The binder covered a surface of D,D-heptose 1,7-bisphosphate phosphatase where hydrophobic side chains on helices adjoin loops bearing exposed backbone and polar groups. It was a 125-residue nanobody, and numbering here runs sequentially along each chain, without an antibody scheme. All structures and effects on binding came from computational prediction, and none was measured.

Target sequence: MLDNGHHINFFYNNKLFLPKDNKLRPALFLDRDGVIIKEKHFISKATDVELENGINDLIYLANMLQLPIVIITNQSGIARKITKWENYFKVTEKMINLINKDNTIIAIYANGLGTESPNYSWRKPSPSMILNAANYLKLDLSKSLLVGDRLSDLISGFNAGLLNLFHVRTGHGNLEREDVKKFFSKNDHSDLIKIKYINKIGEELFHDLQVLVGQQ

Starting binder: QVQLVESGGGSVQAGGSLRLSCAASGTTSGIVNFGWFRQAPGKEREGVAALFRYSGVKYYADSVKGRFTVSLDNAKNTVYLQMNSLKPEDTALYYCAAYKLLQDGPGDYDLYVYWGQGTQVTVSA

Predicted structure:
């Protein structure tokens, strides 16, 4: 176990882990804190894990769409030595146990390196975790989507070339909403890259997933 | 500072081909994507193609899909636009743009755009 390192959970037994026809396929990239589970400052205990509203409905929809989910998380608590990888694993196990029937989560990428490390190549807003997942899991980034609560989440997706980025107000999202809008207002690619500003995981996201993924 | 130098413009008859180049120099670390834009006389500048440096993902305006191809040589920091089956309506001044992610402190991100001076493409009937 690497302190300040990286960790990947692969869900080899999920039917969506690899594509059936060896062709690239879309994926849904999700941040963990403030998107899947409620943000709790440097969460370290399984008993503190609480799912965000709407996440079970989202996972149900992803299953119906055969849309693999990849979780991309910065573990700032580990980087700052406030929490340990052992805490991360307990929280992760609890999160997975709380999610209803799931065959769509295929991987969890966690960066444990901080900004003080000169070699922090995976820390969001770097696209490195998304790029690694796309290569290993045969994902088509041009058809993939990302949901995040922080500017660094959306920049990570943007740097990877994702067109469909969703910012939620849950977690840190409400505090960062104006910063996200300001950053992306400078982007002359607005005809190509769609930033959607929603309050939470709910019907607007579900509709867009069905349109972007379900009509293929 | 990033400097962009376009080349490869010129005159060609309809149906012909041209290859535009855009060489990036200076502090090119942090460039996350390149874009090609064009501006015809009396019209607004429009996006033509984009290429995301790290993923290789490419996007094209509908008017050029199937005719234009964008590519990147990362070692030379040079982006290319291969323009085939050219039409008179492709006549424009073509600009290269580079998008650089800047970080001025933790959590303080900005996107800065560098522009070339442009290269003229003229397609005669």
């Amino acid at each position: 176990m690497l302190d300040n390192g990286h960790h990947i959970n692969f869900f080899y037994n999920n039917k969506l882990f690899l594509p059936k026809d060896n062709k690239l396929r879309p994926a849904l990239f999700l941040d963990r804190d403030g998107v899947i589970i409620k943000e709790k400052h440097f969460i370290s205990k399984a008993t503190d894990v609480e799912l965000e509203n709407g996440i079970n409905d989202l996972i149900y929809l992803a299953n119906m769409l055969q849309l693999p989910i990849v979780i991309i998380t910065n573990q700032s608590g580990i980087a700052r030595k406030i929490t340990k990888w052992e805490n991360y694993f307990k929280v992760t196990e609890k999160m997975i146990n709380l999610i209803n029937k799931d065959n769509t989560i295929i991987a969890i990428y966690a960066n444990g390196l901080g900004t003080e490390s000169p070699n922090y190549s995976w820390r969001k807003p770097s696209p490195s975790m998304i790029l690694n997942a796309a290569n290993y899991l045969k994902l088509d980034l041009s058809k993939s989507l990302l949901v995040g609560d922080r500017l660094s989440d959306l920049i990570s997706g943007f740097n990877a070339g994702l067109l469909n980025l969703f910012h939620v107000r849950t977690g840190h999202g409400n505090l960062e909403r104006e910063d996200v809008k300001k950053f992306f207002s400078k982007n002359d690619h607005s005809d190509l890259i769609k930033i959607k500003y929603i309050n939470k995981i709910g019907e607007e996201l579900f509709h867009d997933l069905q349109v972007l993924v379900g009509q293929q | 500072q990033v400097q962009l130098v376009e080349s490869g413009g010129g005159s060609v008859q309809a149906g012909g081909s041209l290859r535009l180049s855009c060489a990036a120099s200076g502090t090119t670390s942090g460039i996350v994507n390149f874009g090609w834009f064009r501006q015809a006389p009396g019209k607004e500048r429009e996006g033509v193609a984009a290429l995301f440096r790290y993923s290789g993902v490419k996007y094209y305006a509908d008017s050029v899909k199937g005719r234009f191809t964008v590519s990147l040589d990362n070692a030379k920091n040079t982006v290319y636009l291969q323009m085939n089956s050219l039409k008179p309506e492709d006549t424009a001044l073509y600009y290269c743009a580079a998008y650089k992610l800047l970080q001025d402190g933790p959590g303080d991100y900005d996107l800065y755009v560098y522009w070339g001076q442009g290269t003229q493409v003229t397609v005669s009937a």

The binder's CDR3 lay over target I155, F158 and F183, while CDR2 met the loops around target S142 and G161. Each variant was made from, and compared with, the best design up to that point, termed the parent sequence.

Carrying Y109H, the nanobody was predicted to be a much weaker binder than the parent sequence. In CDR3, Y109 had rested against target P125, L151, I155 and F183, whereas the variant could not be placed reliably. Histidine was probably too small and polar for this hydrophobic patch.

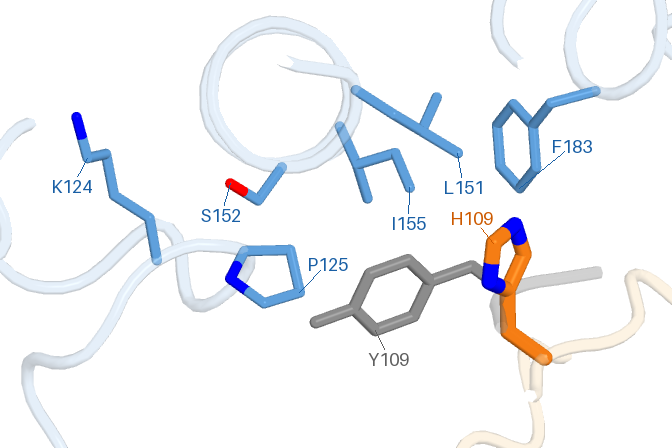
Y109H laid onto the parent's pose, with the old side chain gray, the new one orange, and target residues including P125, I155 and F183 blue. These views use one predicted model apiece and draw its polar contacts as dashes; the description keeps to bonds found in a majority of the models.

Carrying Y99R, the binder was essentially unchanged in predicted binding relative to the parent sequence, which was retained. In CDR3, Y99 had contacted target D188 and H189; arginine instead hydrogen-bonded to target S190. Binder V32 gained target F158 and binder F37 lost target D188, so gains and losses may have balanced.

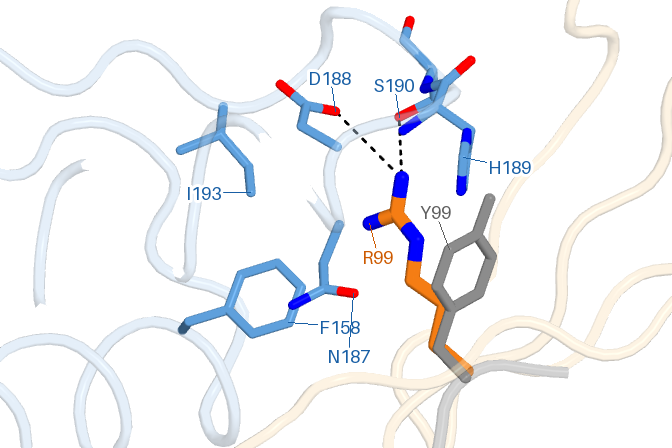
Y99R beside target D188, H189 and S190.

With F52G, Y99R, Q103M and D110Y, the binder was expected to rank far below the parent sequence. No dependable complex emerged. The replacements removed the CDR2 ring of F52 from target F158, G161 and I193 and the salt bridge from binder D110 to target K186, while binder Q103 had lacked a stable contact. Y99R had been tolerated alone, but the other effects could not be separated.

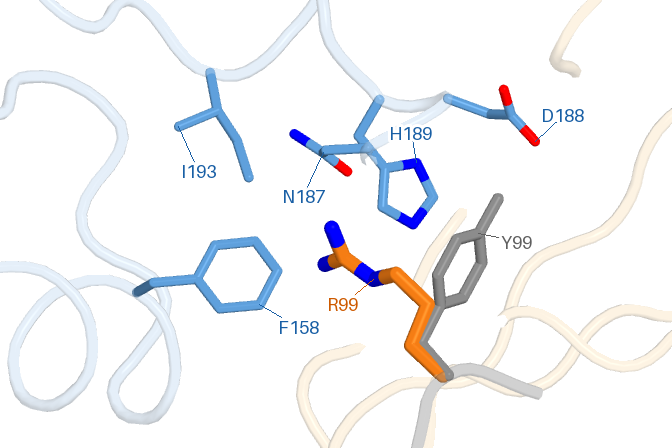
Y99R laid onto the parent's pose near target F158, D188 and H189.

Carrying Y109W, the nanobody was modelled as a stronger binder than the parent sequence, and replaced it. Tryptophan kept target P125 and I155 but lost tyrosine's packing with L151 and F183. Its larger nonpolar face may have suited the patch, although the contacts alone did not explain the gain.

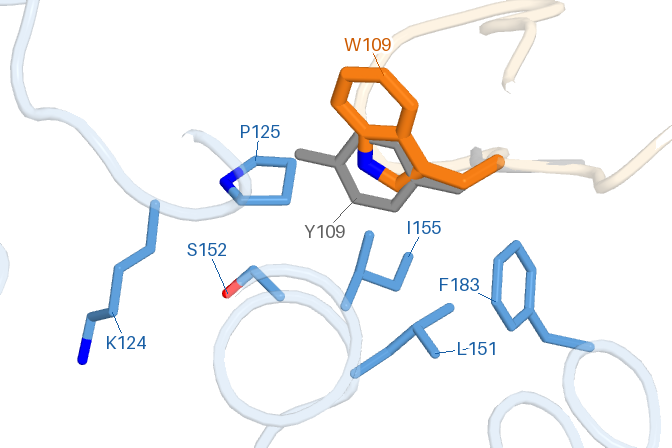
Y109W among target P125, L151, I155 and F183.

Carrying L111F, the binder was severely impaired in computed binding relative to the parent sequence. The CDR3 leucine had lain against target F158 and F183, and phenylalanine kept these and added N187. The contacts did not account for the decline; a rigid, bulkier ring may have fitted poorly.

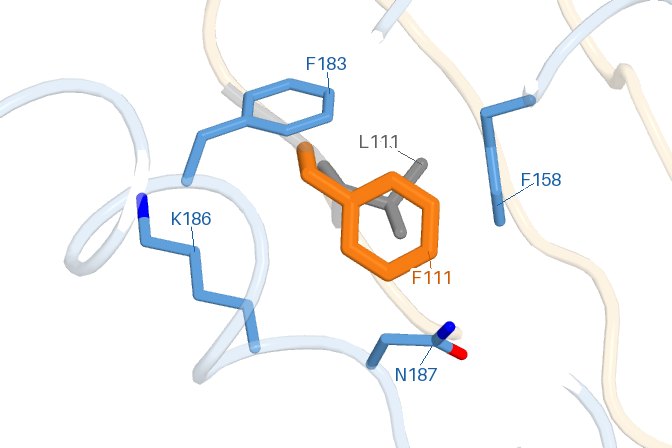
L111F beside target F158, F183 and N187.

With S55Y, Y59F, Y99S and L111S, the binder ranked far below the parent sequence in the predictions. Its position on the target became uncertain. In CDR2, S55 and Y59 had hydrogen-bonded to the backbone of target A160 and G161, respectively; in CDR3, Y99 had met target H189, and L111 target F158 and F183. Polar and nonpolar contacts were altered together, so no single replacement could be blamed.

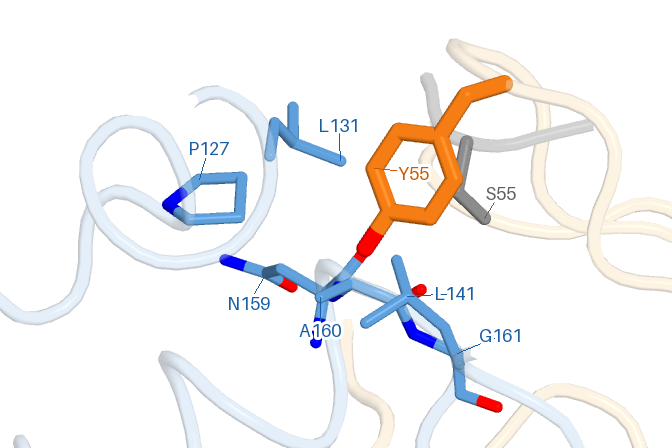
S55Y laid onto the parent's pose near target N159, A160 and G161.

Carrying Y59F alone, the nanobody was predicted to bind much more weakly than the parent sequence. Binder Y59 had packed against target S142, G161, L163 and L192, and the variant had no reliable binding mode. Because only the hydroxyl was removed, its hydrogen bond to the target G161 backbone probably anchored CDR2.

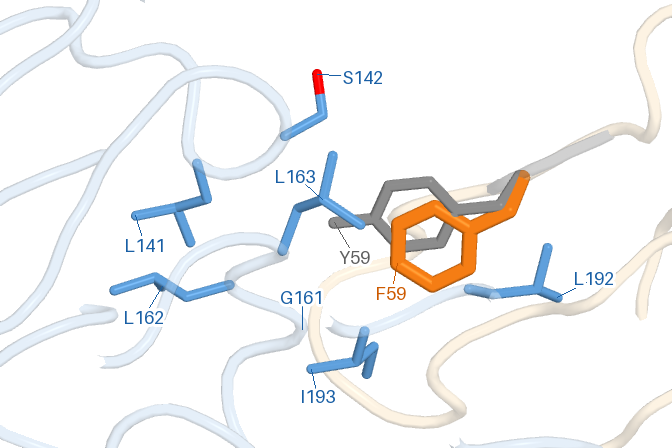
Y59F laid onto the parent's pose near target S142, G161 and L163.

Carrying Y99S alone, the binder was greatly impaired in modelled binding compared with the parent sequence. Tyrosine had leaned on target H189, and with serine the complex was poorly defined. Since arginine had been tolerated, the position seemed to need reach or bulk more than an aromatic ring.

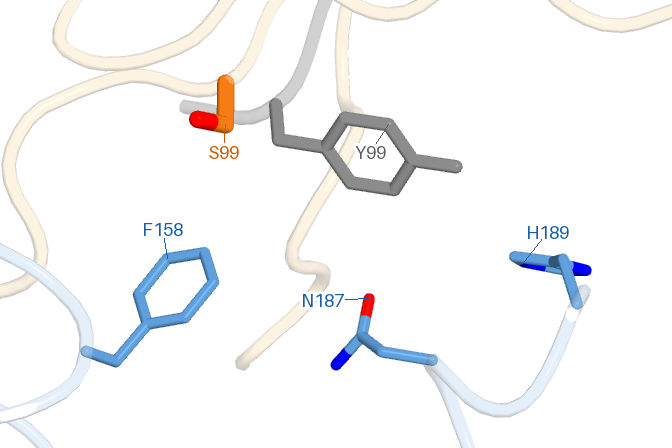
Y99S beside target F158, N187 and H189.

With F52W, the binder was computed to rank far below the parent sequence. Binder F52 had sat against target F158 and G161, and the variant found no convincing placement. So close to the target backbone, there may have been too little room for an indole.

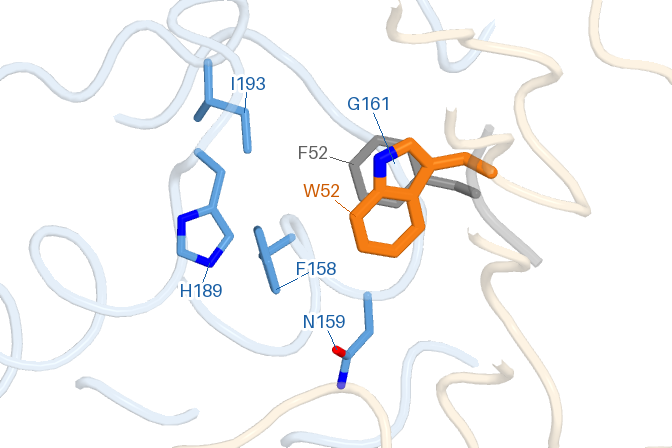
F52W beside target F158, G161 and I193.

Carrying L101V, the nanobody was expected to be a stronger binder than the parent sequence, and the replacement was carried forward. This CDR3 residue kept target F183 and exchanged I155 for F158, while binder F52 lost its contact with target F158. The shorter, still hydrophobic side chain may have let the loop settle more comfortably.

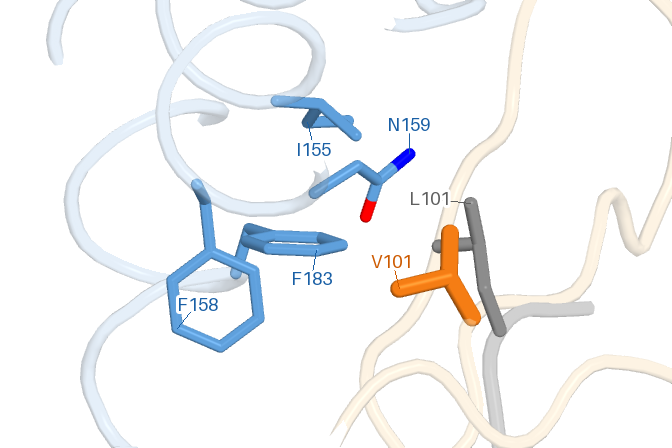
L101V among target I155, F158 and F183.

Carrying N33Y, G35S, F52Y and L111E, the binder was strongly impaired in predicted binding relative to the parent sequence. No trustworthy arrangement was obtained. In CDR1, N33 had hydrogen-bonded to target H189, which binder G35 had grazed, and binder F52 had contacted target G161 and I193. Binder L111 had met target F158, F183, K186 and N187, so a charge beside those aromatic rings was a plausible cost, though not an isolated one.

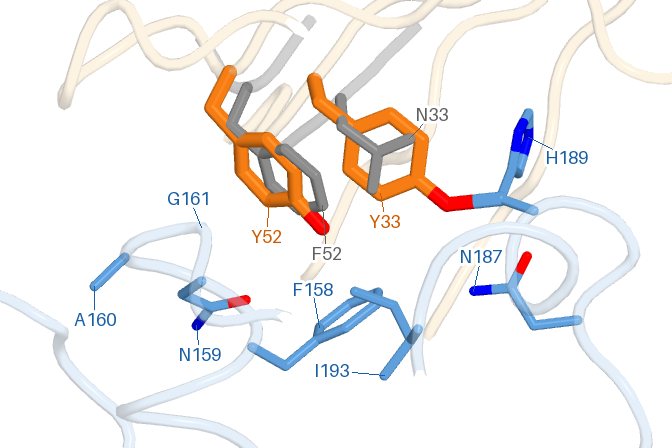
F52Y and N33Y near target F158, G161, H189 and I193.

With Y54F, the binder was predicted to rank alongside the parent sequence, which stayed in place. Either ring at this CDR2 position only brushed target P127, L131 and N159, suggesting that this peripheral hydroxyl contributed little.

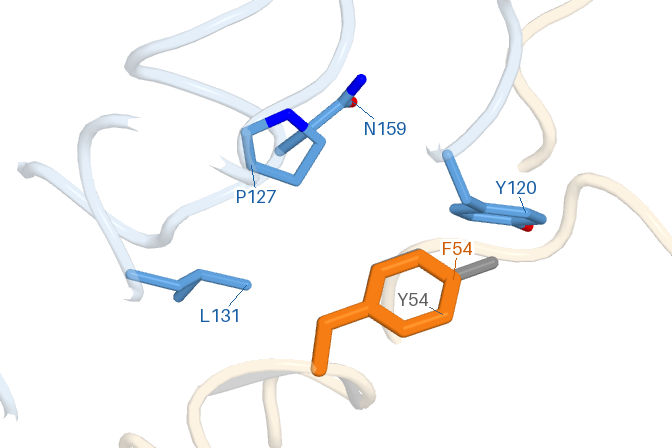
Y54F near target P127, L131 and N159.

Carrying F52S, the nanobody was modelled as a far weaker binder than the parent sequence. Phenylalanine had covered target G161 and I193, and serine left the binding mode unresolved. Taken with F52W, this suggested a hydrophobic space that a phenyl ring filled closely.

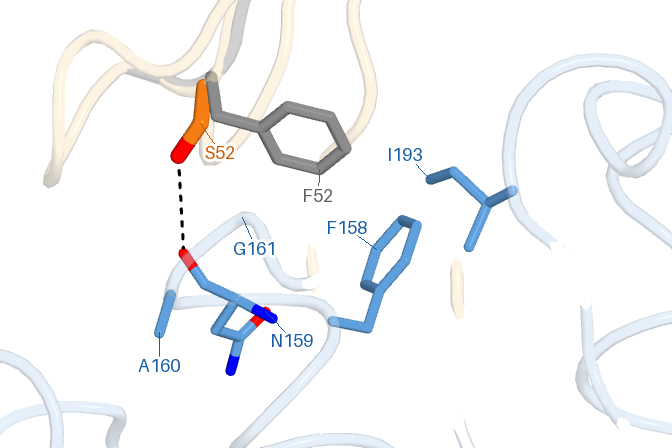
F52S beside target F158, G161 and I193.

Carrying Y99S, now in the presence of V101, the binder was again severely impaired in computed binding against the parent sequence. Binder Y99 had still contacted target H189, and the variant could not be positioned with confidence. The apparent need for a larger side chain had thus survived the nearby change.

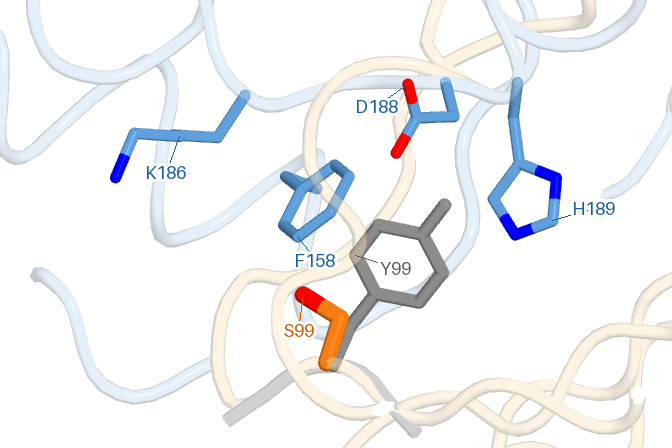
Y99S laid onto the parent's pose near target F158, D188 and H189.

With A50L, Y54F, D108R and Y112N, the binder was expected to rank above the parent sequence, and all were adopted. In CDR2, A50 had scarcely reached target H189 and L192, whereas leucine packed against these and I193; binder F54 remained peripheral. In CDR3, position 108 had no stable contact before or after, N112 newly grazed target K186, and W109 gained target L151 and S152. Added hydrophobic packing by binder L50 was a plausible contribution, but no variant isolated it.

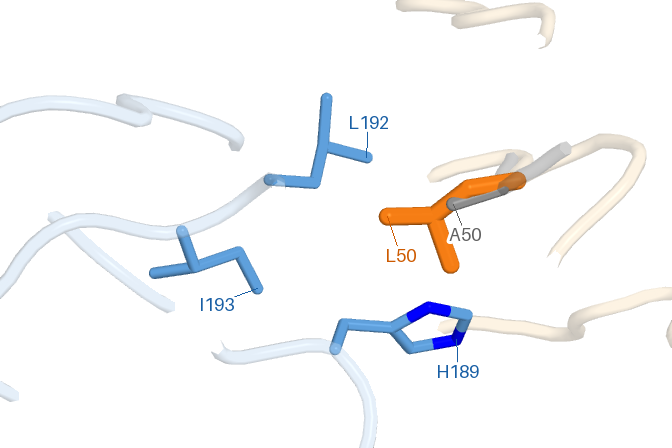
A50L beside target H189, L192 and I193.

Carrying Y99L, the nanobody was predicted to bind about as well as the parent sequence, and tyrosine was kept. Leucine retained target H189 and added F158, while binder V113 gained target D188. As with arginine, a sizeable nonaromatic side chain appeared sufficient, and the extra contacts brought no evident advantage.

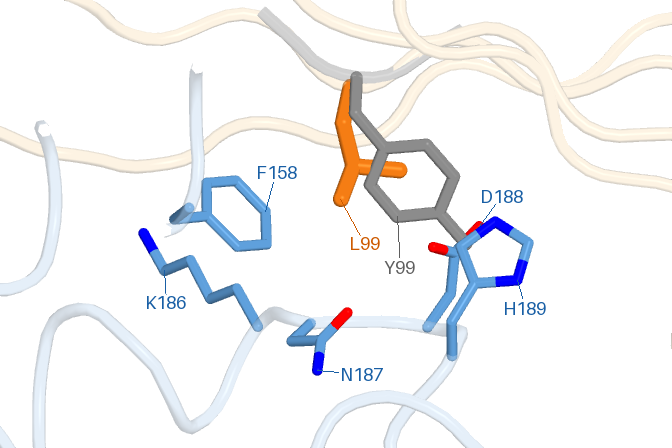
Y99L beside target F158, D188 and H189.

Carrying N33A, the binder was improved in modelled binding relative to the parent sequence, and the replacement was kept. In CDR1, N33 had by then only skimmed target F158, and alanine made no stable contact. Elsewhere, binder F52 gained target F158 and L163, and binder Y99 moved from target H189 to N187; binder L50 lost target H189, and binder L111 lost target K186. Removing a little-used polar group may have allowed its neighbours to reseat.

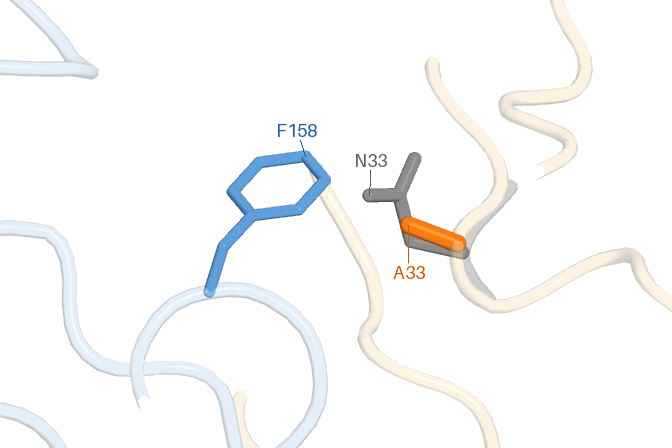
N33A near target F158.

This variant was the best design overall. It carried N33A, A50L, Y54F, L101V, D108R, Y109W and Y112N, ranked far above the starting binder in predicted binding, and had a confidently modelled interface.

Final binder: QVQLVESGGGSVQAGGSLRLSCAASGTTSGIVAFGWFRQAPGKEREGVALLFRFSGVKYYADSVKGRFTVSLDNAKNTVYLQMNSLKPEDTALYYCAAYKVLQDGPGRWDLNVYWGQGTQVTVSA

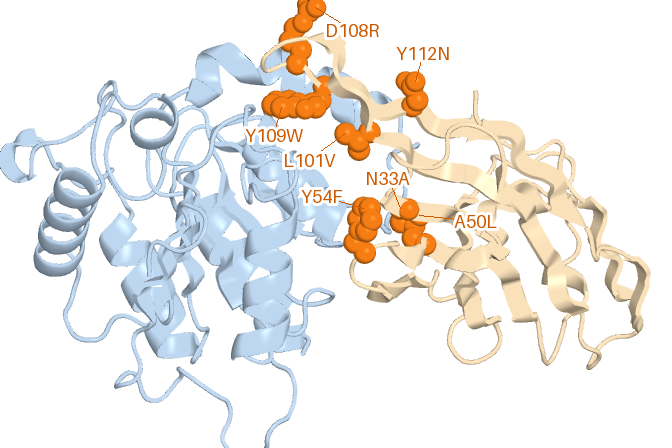
The whole final complex, with the target pale blue, the binder pale orange, and side chains that differ from the start as orange spheres.

Overall, the predictions favored closely sized hydrophobic side chains supported by specific polar contacts. In CDR3, they preferred tryptophan at 109 over target P125, L151, S152, I155 and F183, with valine at 101 and leucine at 111 against target F183. Binder position 99 accepted tyrosine, arginine or leucine. In CDR2, they favored phenylalanine at 52 against target F158, G161 and L163, and tyrosine at 59 with its hydroxyl on the target G161 backbone. In CDR1, alanine was preferred to asparagine at 33. The final interface also included binder L50 against target L192 and I193, binder S55 bonded to the target A160 backbone, and binder D110 paired with target K186, although none of these was tested alone. The predictions disfavored histidine at binder position 109, phenylalanine at 111, serine at 99, either a much smaller or a larger side chain at 52, and loss of the hydroxyl at 59.